A helical minibinder against a Romboutsia single-stranded DNA-binding protein

The binder covers a surface of Romboutsia single-stranded DNA-binding protein made of β-strands and their connecting loops, where nonpolar side chains lie among charged ones. Every structure and outcome here is a computed view of that interface, not a laboratory result.

Target sequence: MNLVVLSGRLATEPSLKYLKESGIPVSKFNLAVQKEYYKNDNDKVDFFTIECWNKLAESVVNNLDKGRKILVEGYLKLNIWSDENNKTHKNILIVAKRIEYLDFPKKMNNLESVYVDEHPTF

Starting binder, a 69-residue design with two helices: SPEKEEQLEEALEEYMLQMKNYVGNIEFFQGLIKEKPENADSYMAQIDEIKAKMVEIYALYMQQVRRIQ

Predicted structure:
Amino acid sequence: MNLVVLSGRLATEPSLKYLKESGIPVSKFNLAVQKEYYKNDNDKVDFFTIECWNKLAESVVNNLDKGRKILVEGYLKLNIWSDENNKTHKNILIVAKRIEYLDFPKKMNNLESVYVDEHPTF
Amino acid sequence: SPEKEEQLEEALEEYMLQMKNYVGNIEFFQGLIKEKPENADSYMAQIDEIKAKMVEIYALYMQQVRRIQ
């Protein structure tokens, strides 16, 4: 079983890239996650690279910006490689399966903002 | 050769994206310093760790460029 559930805020804008041969869209962004709620640990932040594929990739690029609060459900992907000095490098990223938006855009005031949704549609 | 030029362009694109992501992480901490200045020393230490990682990523990028050329 390989399951991860994280909540946090986007530290970066989502990128978008289409694979050359398949045309499959891929999006990546960093998620800032507070480690723990104990006083000595409430100042620590972990950053995780979130990778999104297909419709989800396009959805995050269109609907998310830096600073937005989300829940990510997905799985760990571990990449291990060696450099020219035989030093081992490990890169961990989260492949997202589902993203839930935990905040709403700040509500625009009065009639001039009637063309902006007052809450996100998912 | 066109193959080598394509490989160099892809390596640069990946490197620039990695750097942009690290800058975003630093900016996240800079925002936290404004919100919770009592934690500024801890946030600055975490920024320093990110900067050290950026130096390592640059070295890895240069290794990759040398292998392609």

Each mutant is built from, and compared with, the best design so far, called the parent.

The first mutant combines Glu10→Thr and Leu60→Glu. Glu10 forms a salt bridge with target Lys20, and Leu60 rests against target Trp81 and His89. Predicted affinity falls sharply, and the parent stays. Neither new residue holds a contact and the binder shifts, plausibly because it loses both an ion pair and a nonpolar anchor.

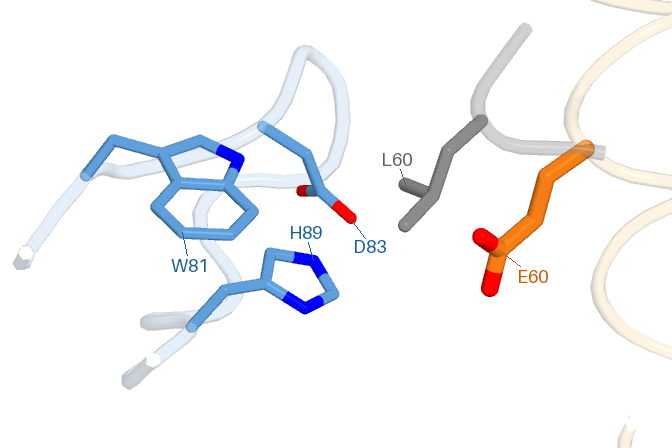
Leu60→Glu beside target Trp81, Asp83 and His89, with the old side chain gray, the new one orange and target residues blue. Each close-up shows one of several predicted models, with close polar atoms joined by dashes; the description keeps to bonds found in a majority of the models.

Met16→Glu alters a position without steady target contact, while Phe29→Val replaces a ring lying on target Val45 and Phe47. This binder is a stronger predicted hit and becomes the parent. Val29 reaches only Phe47 and Glu16 stays free, but binder Phe28 gains target Arg9, and binder Glu49 pairs with target Lys44. A smaller residue 29 may let its neighbors settle, though neither mutation is isolated.

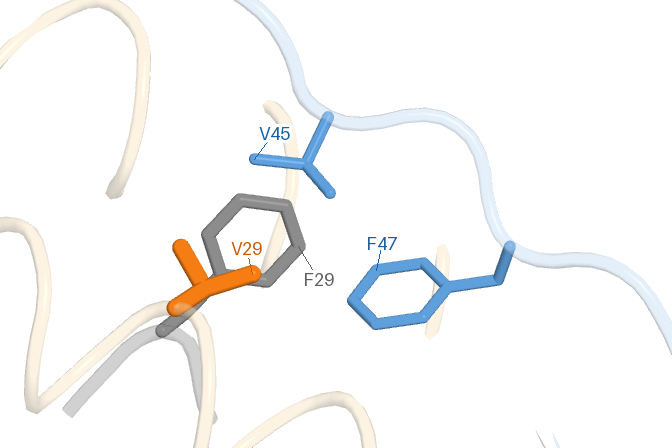
Phe29→Val beside target Val45 and Phe47.

Gln46→Asp and Glu56→His come next. Gln46 lies along target Lys44 and hydrogen-bonds to the Val45 backbone; Glu56 pairs with target Lys87. The modelled complex is much weaker, so the mutations are dropped. Asp46 forms a salt bridge with Lys44, and His56 only grazes target His89. The new ion pair apparently cannot repay the lost bonds.

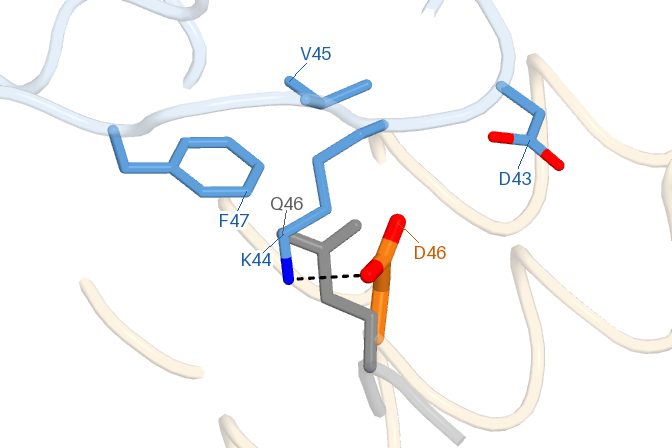
Gln46→Asp among target Asp43, Lys44, Val45 and Phe47.

Glu27→Pro and Arg66→Leu replace the salt-bridge partners of target Lys66 and Glu84, respectively. Predicted binding is greatly diminished, and the parent is kept. Both positions lose contact and the binder moves. Besides removing charge, the pair puts a proline in the first helix, which may distort it.

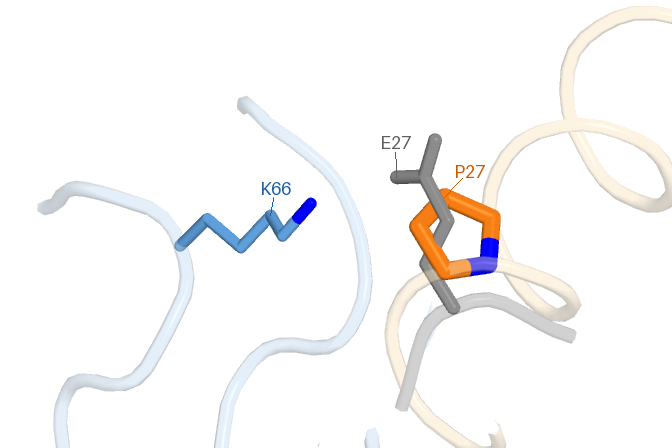
Glu27→Pro beside target Lys66.

Asn21→Val and Gly24→Tyr alter a residue touching target Thr12 and Asn30 and one that just brushes target Ala11, Thr12 and Lys66. In the prediction, the binder appears to bind far less tightly and is discarded. No reliable placement emerges, so new contacts cannot be read. A tyrosine may not fit where glycine lies so close to the target.

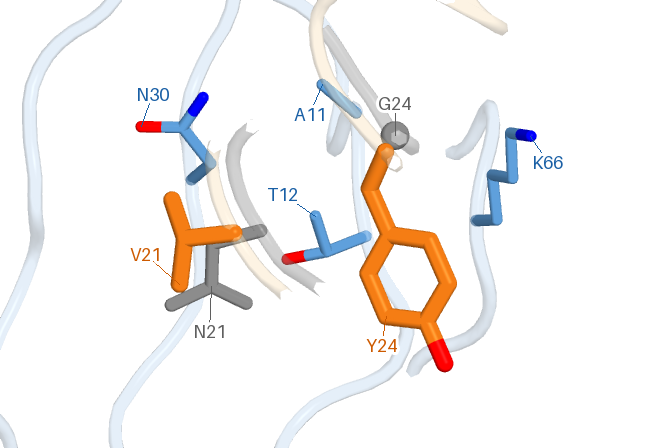
Gly24→Tyr and Asn21→Val near target Ala11, Thr12, Asn30 and Lys66.

Val29→Leu lengthens a side chain touching target Phe47, and Val55→Pro changes a second-helix residue with no steady contact. The computed interaction is stronger than the parent's, and both mutations are carried forward. Leu29 reaches target Val45 as well as Phe47, perhaps covering this patch without the bulk of a ring. Pro55 makes no lasting contact, and its contribution is unknown.

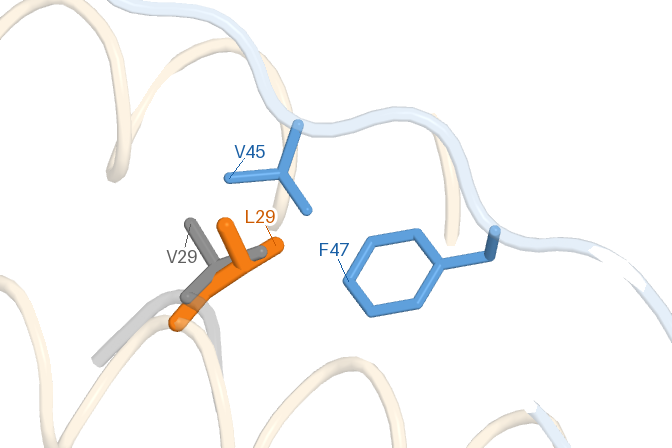
Val29→Leu beside target Val45 and Phe47.

Phe28→Tyr is paired with Lys36→Met. Phe28 sits against target Arg9, Ala11, Ala32 and Phe47, while Lys36, in the binder's loop, skims target Asp43. Predicted affinity falls, leaving the parent in place. Tyr28 keeps the same partners and Met36 has none, but binder Glu56 and Leu60 lose their hold farther away. The local contacts do not explain that change.

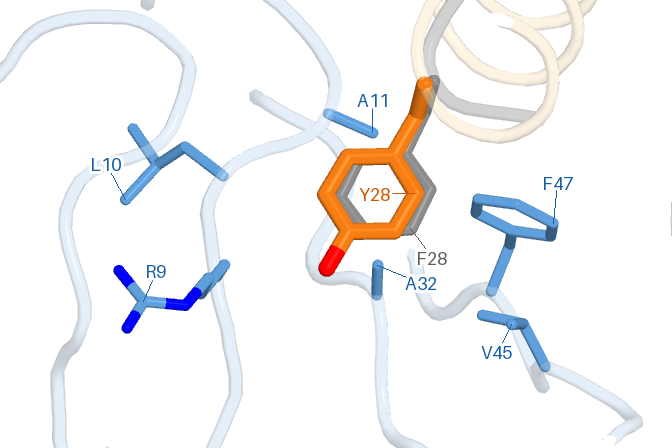
Phe28→Tyr among target Arg9, Ala11, Ala32 and Phe47.

Glu27→Ile and Ser42→Gly replace residues that pair with target Lys66 and hydrogen-bond to the target's Asp43 backbone, respectively. The mutant is a weaker predicted hit and is set aside. Ile27 finds no partner and Gly42 hardly reaches Asp43. The lost polar bonds probably matter, and glycine may also loosen the second helix.

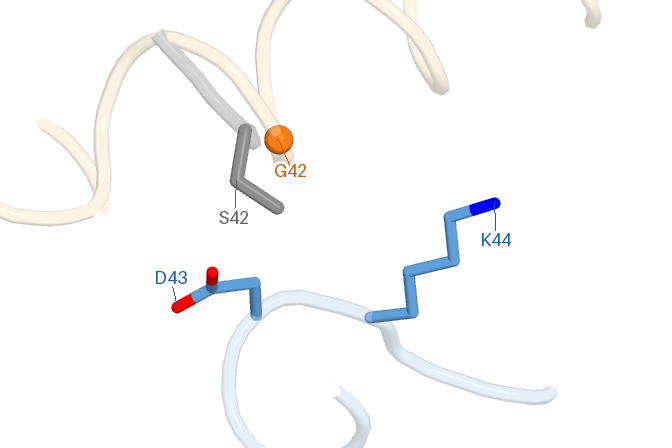
Ser42→Gly beside target Asp43 and Lys44.

Leu17→Arg changes a residue touching target Lys28, and Leu60→Gln one now nestled against target Trp81, Asp83 and His89. The modelled complex is weaker and is not retained. Arg17 puts positive charge near Lys28, Gln60 only grazes His89, and the salt bridges to target Lys87 and Glu84 disappear. Repulsion and lost nonpolar packing could each contribute.

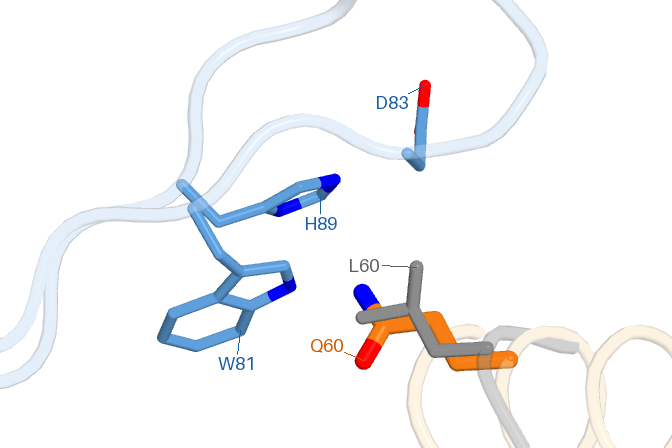
Leu60→Gln beside target Trp81, Asp83 and His89.

Asn21→Ile accompanies Leu60→Lys, altering residues that touch target Asn30 and the target's Trp81 patch, respectively. Predicted binding is greatly diminished, so the parent stands. Ile21 keeps Asn30, but Lys60 retains only Trp81, and the same neighboring salt bridges break. This suggests that leucine helps seat the second helix.

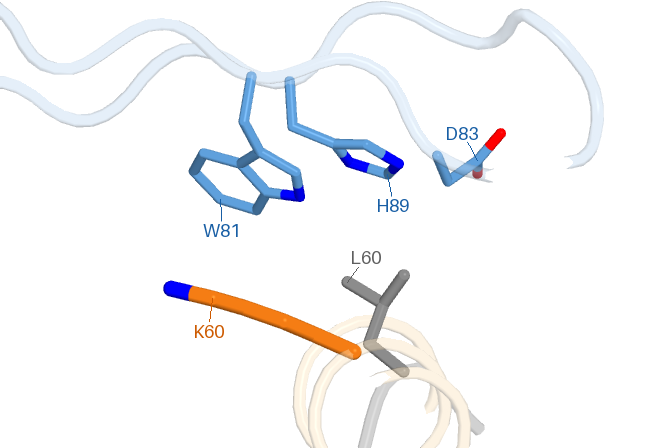
Leu60→Lys beside target Trp81, Asp83 and His89.

Asn25→Gln lengthens an amide that hydrogen-bonds to target Asn30 and touches Phe47; Ala59→Glu changes a residue with no steady contact. The binder is predicted to bind more tightly and becomes the parent. Gln25 keeps both interactions, while Glu59 sits near the like charge of target Glu84. The longer amide may fit more comfortably, but the contacts do not account for the gain.

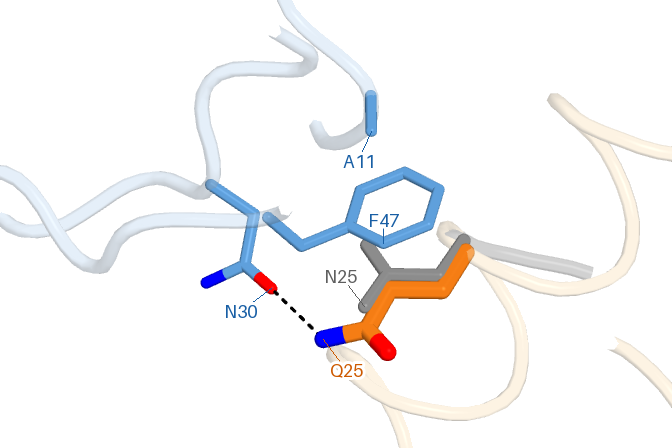
Asn25→Gln beside target Ala11, Asn30 and Phe47.

Phe28→Gln and Gln63→His follow. Phe28 now also touches target Val45, and Gln63 lies against target Asp83 and Glu84, hydrogen-bonding to the latter's backbone. The computed interaction is far weaker than that of the parent, which is kept. The mutant has no dependable docked position. Losing the ring from a largely nonpolar site is a likely cause, although His63 may share responsibility.

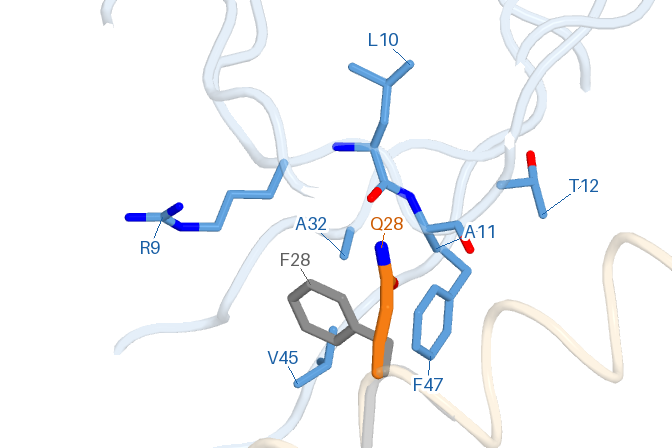
Phe28→Gln, overlaid on the parent's pose, among target Arg9, Ala11, Ala32, Val45 and Phe47.

Leu32→Tyr and Gln46→Phe introduce rings. Leu32 brushes target Gln34 and Val45, while Gln46 touches target Lys44 and Val45 and bonds to the latter's backbone. Predicted affinity falls steeply, and neither mutation is kept. Tyr32 hydrogen-bonds to Gln34 and rests on Val45, and Phe46 meets target Phe47. As with aspartate at 46, the backbone bond is lost, which may outweigh the new contacts.

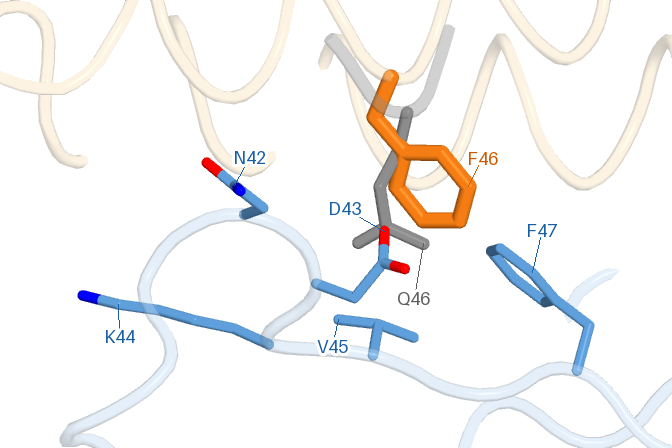
Gln46→Phe near target Lys44, Val45 and Phe47.

Phe28→Trp enlarges the ring beside target Ala11, Ala32 and Phe47, and Ser42→His replaces a residue touching target Asn42 and bonding to the Asp43 backbone. This is a weaker predicted hit, and the parent remains. Trp28 spreads to target Leu10, Lys66 and Gly67 but leaves Val45; His42 touches Asp43 without the hydrogen bond. Wider contact seems not to compensate for these losses.

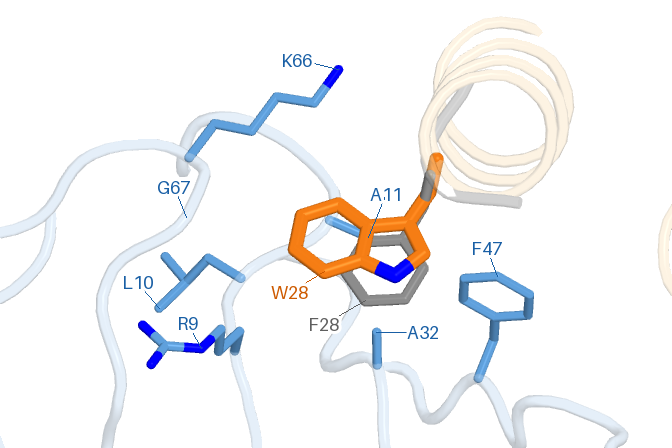
Phe28→Trp among target Arg9, Leu10, Ala11, Ala32, Phe47, Lys66 and Gly67.

Leu17→Ile and Asn21→Phe alter a residue now only skimming target Ser15 and Lys28 and one touching target Asn30. The modelled complex is about as tight as before, so the parent is retained. Ile17 loses contact, while Phe21 lies across target Thr12, Lys28, Phe29, Asn30 and Thr49. This mostly polar surface may accommodate a ring without rewarding it.

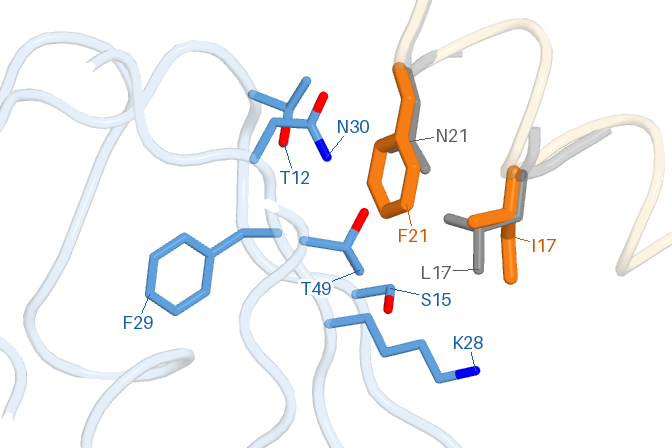
Asn21→Phe and Leu17→Ile near target Thr12, Ser15, Lys28, Phe29, Asn30 and Thr49.

Gly24→Glu adds a side chain close to target Ala11, Thr12 and Lys66, while Leu60→Val shortens the one against target Trp81, Asp83 and His89. Predicted binding is greatly diminished, and the mutant is dropped. Glu24 touches Thr12 and pairs with Lys66, but Val60 loses its contacts, and binder Glu56 releases target Lys87. Valine is probably too short, though crowding at 24 may contribute.

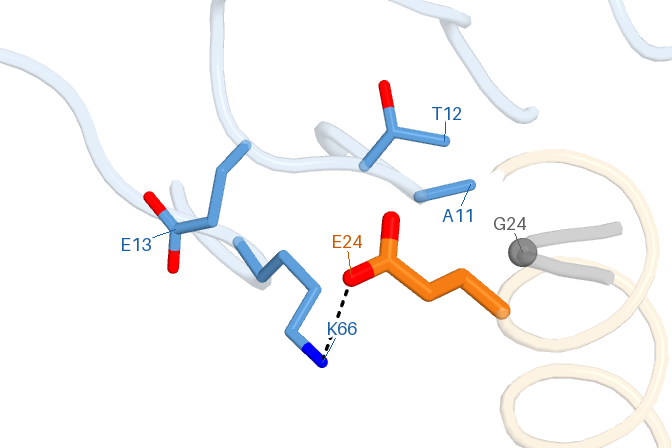
Gly24→Glu near target Ala11, Thr12, Glu13 and Lys66.

The best design overall is therefore the parent established by Asn25→Gln and Ala59→Glu, which also carries Met16→Glu, Phe29→Leu and Val55→Pro. Its predicted binding is far better than that of the start, and its interface is modelled with confidence.

Final sequence: SPEKEEQLEEALEEYELQMKNYVGQIEFLQGLIKEKPENADSYMAQIDEIKAKMPEIYELYMQQVRRIQ

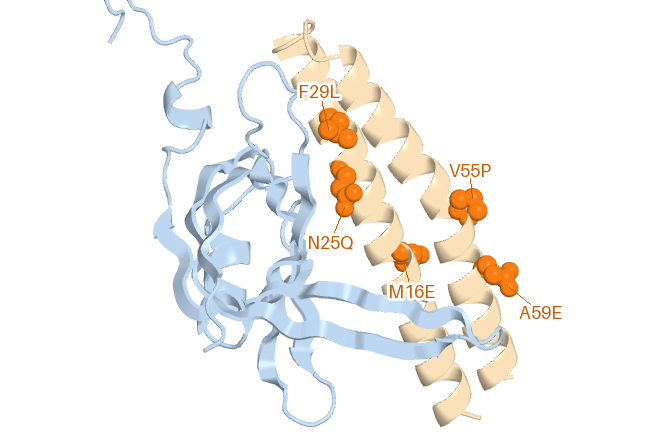
The final complex, with the target pale blue, the binder pale orange and side chains that differ from the start as orange spheres.

Because mutations come in pairs, preferences at single positions remain inferences. The predictions favor a binder with two nonpolar anchors. One is Phe28 with Leu29 beside it, together covering target Ala11, Ala32, Val45 and Phe47. The other is Leu60 against target Trp81 and His89, where mutants with charged, polar or shorter replacements all fare worse.

Around these anchors, the predictions favor binder Gln25 bonding to target Asn30, and binder Ser42, Gln46 and Gln63 bonding to the target's backbone. They also favor complementary charges, with binder Glu27 and Glu56 facing target Lys66 and Lys87, and binder Arg66 facing target Glu84. Binder position 21 appears able to accept a ring, whereas 24 seems best left as glycine. The changes to avoid are replacing Phe28, even with another aromatic residue, placing positive charge beside target Lys28, and giving up a backbone hydrogen bond for extra bulk or a new ion pair.